Mutating a nanobody against a Tistrella assembly factor

The target is NADH dehydrogenase [ubiquinone] 1 alpha subcomplex assembly factor 3 from Tistrella.

Target sequence: MDLTPKLADGAKVVQGYAEGRFRIGGEIFPHSVLVMPGVVEAWQVADLATASVDSLEPVLAAGRAGTVEVLIIGCGPRTQLVPRPLREALKAAGIGVEGMDTGAAARTYNVMTMEDRKAAAALIVL

Starting nanobody, numbered sequentially along the chain: EVQLLESGGGEVQPGGSLRLSCAASGFTVSDNFMSWYRQAPGKQREWVSVILPSGFTLYAESVKGRFTISRDNAKNTLYLQMSSLRAEDTAVYYCAKLDLSGSPFGTKYWGQGTLVTVKP

Structure prediction before any mutation:
């Protein structure tokens, strides 16, 4: 049963995150994702420690445009430190960043997006 | 156990300033998403500001440039410095800690609130 509250038109909430996939806005994504207001894209990443700055370009562009102010990173099954190159690029684009395990990240993102916080999520699939 | 105790509310003239405090115990303020919310009479509780563990801050558009969220890690206390207050800022202000364990959208621990009244 979907217990998600009614949301603003176009809002993307993470409804599920298990068994190699996400359910977001009613759709299934069998891979890591970038989630932004109204948009879900594939995130080309296997491991946060080696993720490139370029892999976050859609988020960075949104930050420069003023439509994203914070990025919640889901690091997989455990919290990891967000690598310095990513932190520095996000800061340069005006984006605050927090890393945590993917389940916690999905829930944090949902709270923030339901309260219209200009939030994005970058989630490594479990 | 988690406790949040707000203080600093009161009556103020339009254009005035107040500083709200939220003394926290049972957890470390700097490790958590800490927020201020407010609830005006007859309205739903609305988000005002958040400070992230990294120190990054976000504000609702209605308060940007007028309110500043901060924390004192040594005192485990959250603050909201309010300036240029307007009649529409009249509300009970709540400190909140995000708790992710209770639902897919998280829940919040709340304080009892502190009343801010901006005189007409």
């Amino acid at each position: 049963m979907d217990l998600t509250p009614k949301l603003a038109d176009g809002a993307k909430v993470v409804q599920g995150y298990a068994e190699g996939r996400f359910r977001i806005g009613g759709e299934i994504f069998p891979h890591s994702v970038l989630v932004m207001p109204g948009v879900v894209e594939a995130w080309q990443v296997a491991d946060l420690a080696t993720a490139s700055v370029d892999s976050l370009e859609p988020v960075l562009a949104a930050g420069r445009a003023g439509t994203v102010e914070v990025l919640i990173i889901g690091c997989g099954p455990r919290t990891q430190l967000v690598p310095r190159p990513l932190r520095e690029a996000l800061k340069a684009a005006g984006i605050g960043v927090e890393g945590m395990d993917t389940g916690a990240a999905a829930r944090t993102y949902n709270v923030m997006t339901m309260e219209d916080r200009k939030a994005a999520a970058a989630l490594i699939v479990l | 156990e988690v406790q949040l105790l707000e203080s600093g509310g009161g009556e103020v003239q339009p254009g005035g300033s107040l500083r709200l405090s939220c003394a926290a115990s049972g957890f470390t303020v700097s490790d958590n998403f800490m927020s201020w919310y407010r609830q005006a009479p007859g309205k739903q509780r609305e988000w005002v500001s958040v400070i992230l563990p990294s120190g990054f801050t976000l504000y609702a558009e209605s308060v940007k440039g007028r309110f500043t969220i901060s924390r004192d890690n040594a005192k485990n206390t959250l603050y909201l410095q309010m300036s240029s207050l307007r009649a529409e800022d009249t509300a009970v202000y709540y400190c909140a800690k995000l708790d992710l364990s209770g639902s897919p959208f998280g829940t919040k621990y709340w304080g009892q609130g502190t009343l801010v009244t901006v005189k007409p």

All structures and outcomes here are computed predictions, not experimental measurements.

The first variant, L100E+F105A, alters CDR3 of the starting design, our initial baseline. Leu100 lies against the target's Arg107, and Phe105 against its Val13, Asn110 and Met114. Predicted binding is much weaker. No reliable pose emerges; stripping away two hydrophobic side chains is a plausible cause, though their effects cannot be separated.

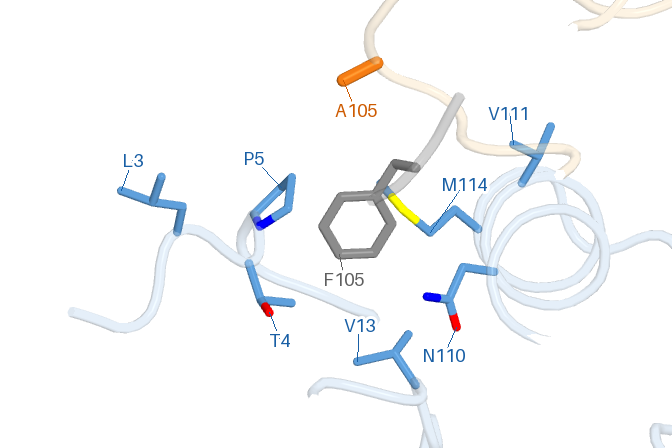
F105A overlaid on the baseline pose, with the old side chain gray, the new one orange and target residues, including Val13, Asn110 and Met114, blue. In every panel, a dashed line is a polar contact in that particular model; only those that persist from model to model count as bonds in the text.

L100S changes only the leucine that rests on target Arg107. This is predicted to diminish binding sharply. The nanobody can no longer be placed with confidence, which suggests that serine is too small and polar to replace leucine against the arginine's hydrocarbon stem.

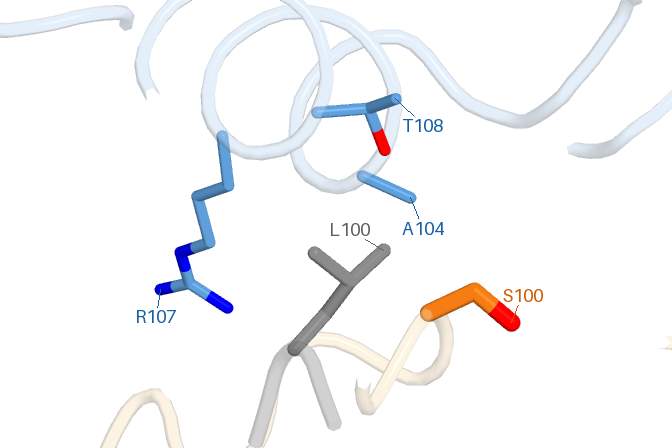
L100S overlaid on the baseline pose, near target Ala104, Arg107 and Thr108.

In CDR2, L52F replaces a leucine that touches target Glu98. Predicted binding is essentially unchanged, and the baseline stays. The ring also reaches the target's Val70, Ile72 and Met112, while binder Pro53 loses contact with Glu98. Extra contacts alone apparently need not help.

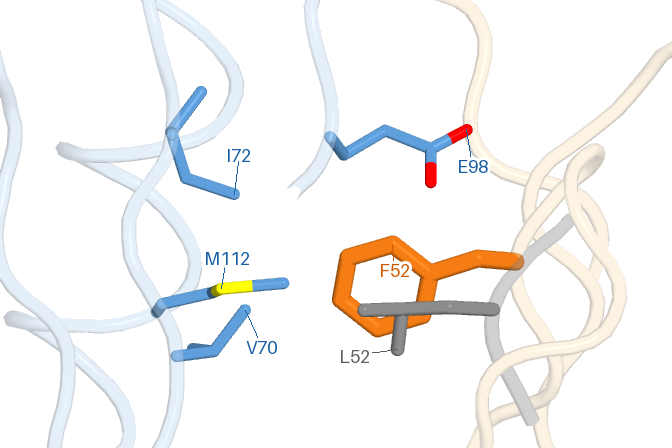
L52F among target Val70, Ile72, Glu98 and Met112.

F56L trims the CDR2 residue that sits over target Gly96. Predicted binding holds about level, so the mutation is not kept. Leucine covers the same glycine, suggesting that this contact does not require an aromatic ring.

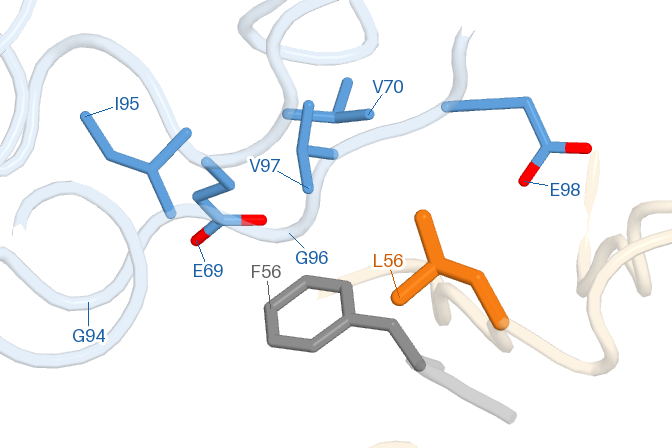
F56L beside target Val70, Gly96 and Val97.

L52E+F105Y alters both the leucine on target Glu98 and the phenylalanine on target Val13, Asn110 and Met114. The pair gives far weaker predicted binding, with no dependable pose. The new glutamate may repel Glu98, and the tyrosine hydroxyl may be hard to accommodate; either could be responsible.

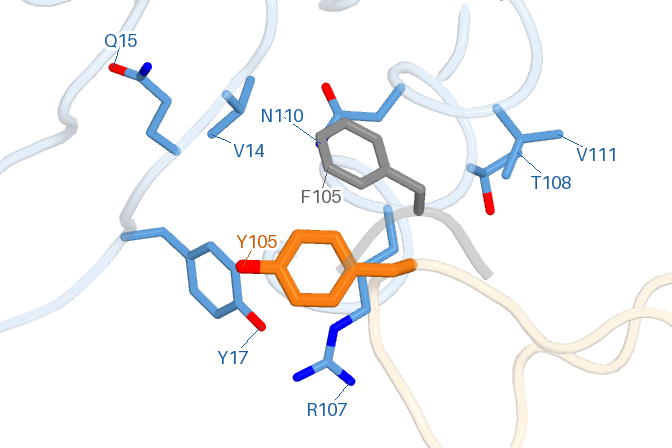
F105Y overlaid on the baseline pose, near target Val14, Asn110 and Val111.

L52N swaps that same leucine, next to target Glu98, for an amide of similar size. Predicted binding is much weaker, and the model finds no convincing arrangement. Since asparagine is uncharged, the likely problem is polarity at a site bordered by hydrophobic target residues.

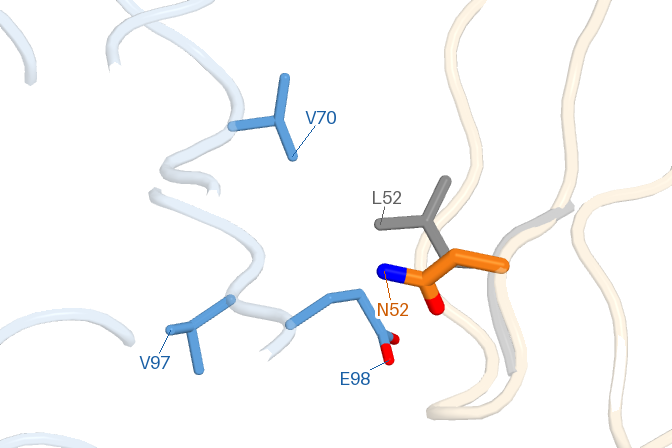
L52N overlaid on the baseline pose, near target Val70, Val97 and Glu98.

F33I+L52F combines mutations in CDR1 and CDR2. Phe33 spans the target's Ile72, Glu98, Met100 and Thr108, while Leu52 meets Glu98. Predicted binding is much stronger, and this becomes the baseline. Ile33 retains only target Thr108, and Phe52 covers target Ile72, Glu98 and Met112. Because L52F alone made little difference, F33I matters, by itself or in combination. Perhaps two rings crowd each other around Ile72, and shrinking one lets the other settle.

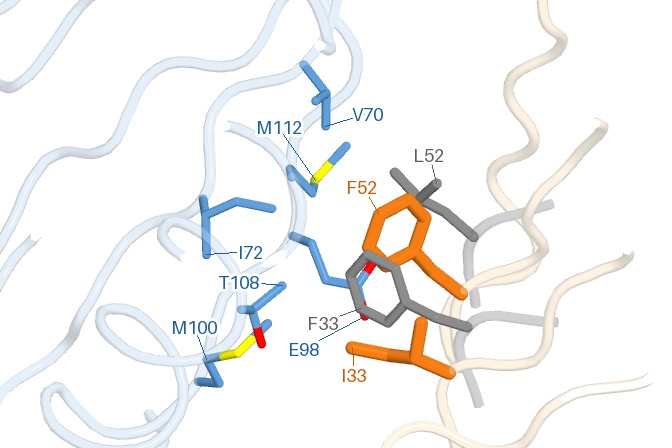
F33I+L52F facing target Ile72, Glu98, Met100, Thr108 and Met112.

L100F+G106N enlarges two CDR3 residues: Leu100, now against target Ala104 and Arg107, and Gly106, which grazes target Val111. Together they are predicted to diminish binding greatly. Phe100 keeps Ala104 and makes a backbone hydrogen bond with Arg107, but Asn106 finds no lasting partner, and binder Phe105 leaves target Met114. The added bulk may distort the loop.

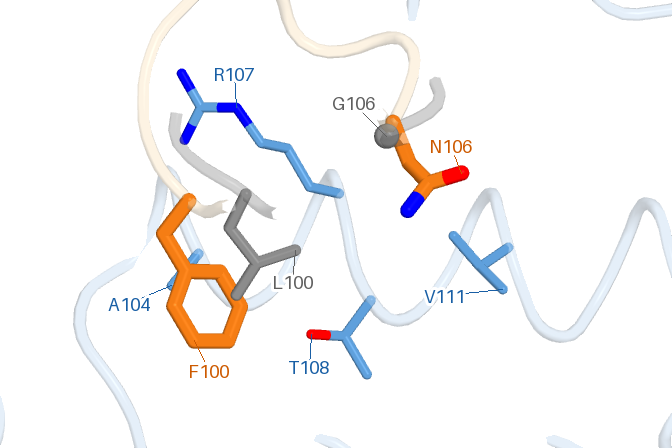
L100F+G106N near target Ala104, Arg107 and Val111.

S54T+F56K returns to CDR2, where Ser54 hydrogen-bonds to target Glu98 through backbone and side chain, and Phe56 rests on target Val70 and Gly96. Predicted binding comes out far weaker, without a trustworthy pose. Threonine's methyl group could disturb the hydrogen bonds, or lysine could be ill suited to a nonpolar patch.

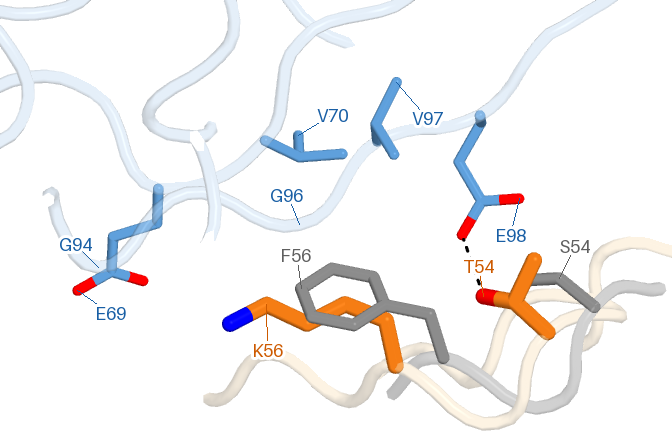
S54T+F56K near target Val70, Gly96 and Glu98.

F52Y+S54N adds a hydroxyl to the ring on target Ile72, Glu98 and Met112, and replaces the serine bonded to Glu98. The result is much weaker predicted binding. With the pose uncertain, a buried hydroxyl and an oversized residue at position 54 both remain possible explanations.

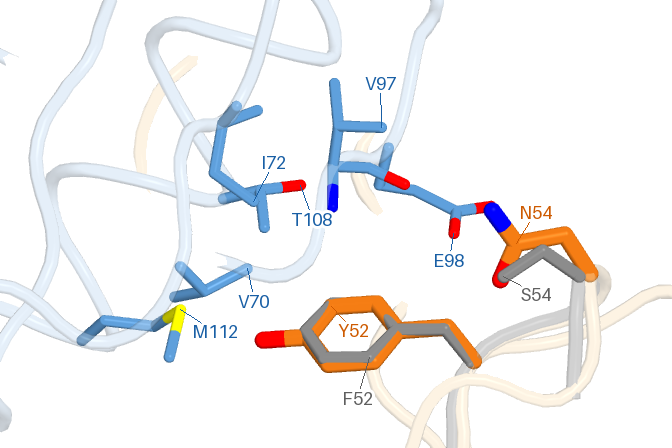
F52Y+S54N overlaid on the baseline pose, near target Ile72, Glu98 and Met112.

K108R exchanges the CDR3 lysine that forms a salt bridge with target Glu115. Predicted binding is weaker. Arginine preserves the bridge, and although binder Phe52 slips off target Ile72, the contacts do not clearly explain the loss.

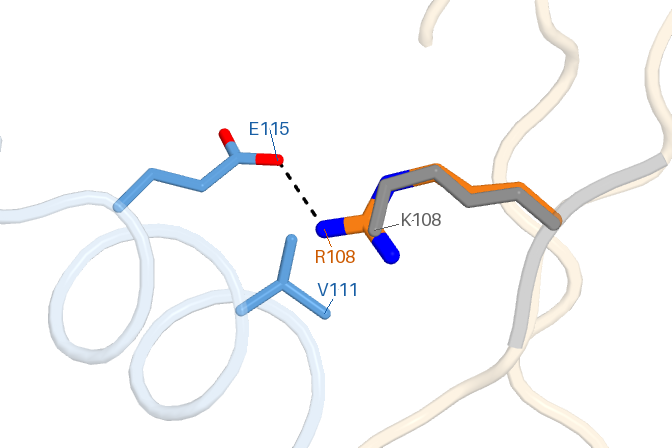
K108R beside target Val111 and Glu115.

S101K puts a positive charge at a CDR3 position with no consistent target contact. Predicted binding hardly moves, and the baseline stands. The lysine finds no partner either. Binder Ser54 loses its backbone hydrogen bond with target Glu98, apparently at little cost.

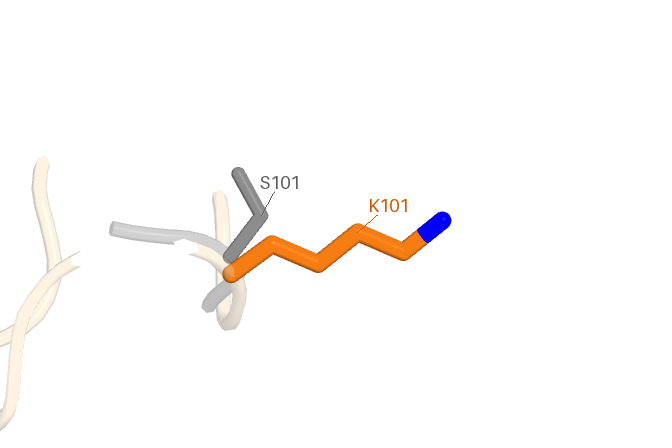
S101K, with no target residue close enough to be drawn.

S54G+G106L removes the serine side chain bonded to target Glu98 and enlarges the glycine that brushes target Val111. This variant is predicted to diminish binding severely. Gly54 keeps only the backbone bond. Leu106 reaches target Arg107 and Val111, and binder Gly102 gains a backbone hydrogen bond with Arg107, but binder Phe105 loses target Val13 and Met114. The missing hydroxyl, the displaced ring or both probably outweigh the gains.

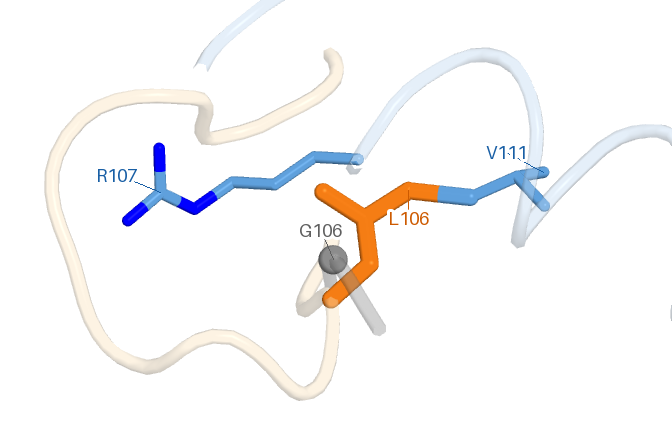
G106L against target Arg107 and Val111.

S101K+T107S changes two CDR3 residues, neither in regular contact with the target. Predicted binding is stronger, and both mutations enter the baseline. Lys101 just skims target Arg107, binder Gly102 gains a backbone hydrogen bond with that arginine, and the binder's own Ser107 has no stable partner. As S101K alone was neutral, T107S or the pairing seems responsible, perhaps by adjusting the loop's shape.

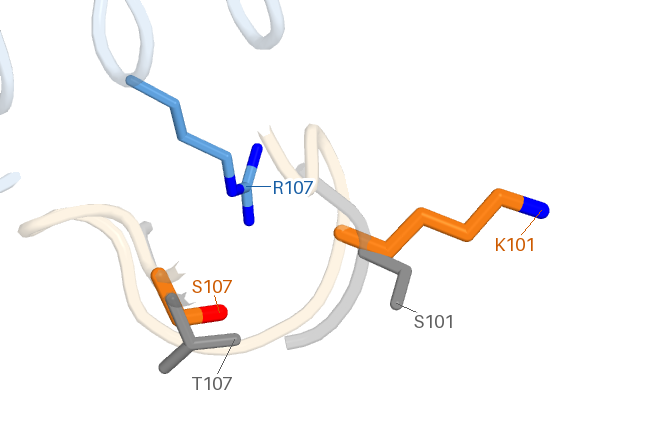
S101K+T107S with target Arg107.

S54W substitutes a bulky indole for the serine that hydrogen-bonds to target Glu98. Predicted binding is far weaker, and no well-defined complex results. Tryptophan probably cannot fit where the small hydroxyl sits. That agrees with the threonine, asparagine and glycine variants, although each of those carried a second mutation.

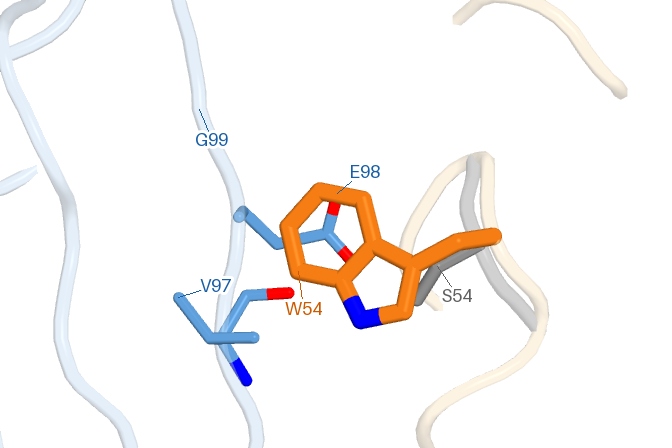
S54W overlaid on the baseline pose, near target Val97, Glu98 and Gly99.

F56L comes up again on the current baseline, where Phe56 touches target Val70 and Gly96. Here it is predicted to boost binding, and it is kept. Leu56 lies on target Gly96 and Val97, binder Phe52 trades target Val70 for Ile72, and binder Leu100 regains its packing against target Arg107. The same mutation was neutral earlier, so its benefit seems to depend on the intervening changes, possibly the ring at position 52.

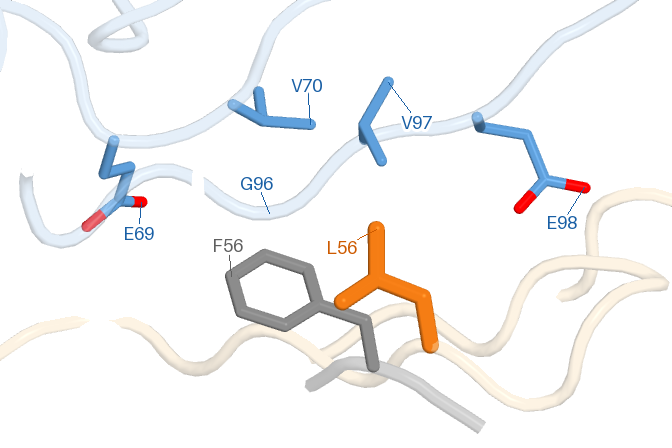
F56L beside target Val70, Gly96, Val97 and Glu98.

The best design overall is F33I+L52F+F56L+S101K+T107S, with much stronger predicted binding than the starting nanobody.

Its sequence: EVQLLESGGGEVQPGGSLRLSCAASGFTVSDNIMSWYRQAPGKQREWVSVIFPSGLTLYAESVKGRFTISRDNAKNTLYLQMSSLRAEDTAVYYCAKLDLKGSPFGSKYWGQGTLVTVKP

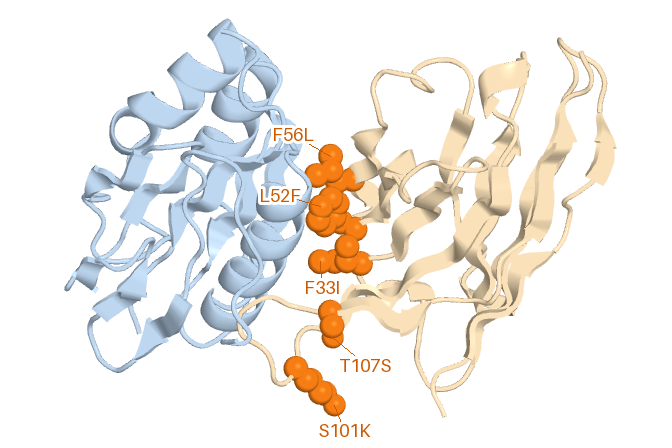
The whole final complex, with the target pale blue, the binder pale orange and the mutated side chains as orange spheres.

For this target, the predictions favor hydrophobic side chains whose sizes suit one another: binder Ile33 on target Thr108, Phe52 on target Ile72 and Glu98, and Leu56 on target Gly96 and Val97. Beside them, they favor a small hydroxyl, Ser54, to hydrogen-bond with Glu98. In CDR3 they favor leucine at 100 against target Ala104 and Arg107, phenylalanine at 105 against target Val13 and Met114, and lysine over arginine at 108 for target Glu115. That loop also makes backbone hydrogen bonds with target Arg107 and Asn110. The binder's Tyr37, Trp47, Leu58, Lys64 and Leu98 complete the modelled interface, but their preferences are untested.

The predictions argue against polar replacements at binder positions 52 and 100 and bulk at 54. Enlarging Gly106 or replacing Phe105 also looks risky, though that evidence comes only from paired mutations. A mutation that is neutral alone may still improve predicted binding once its neighbors change.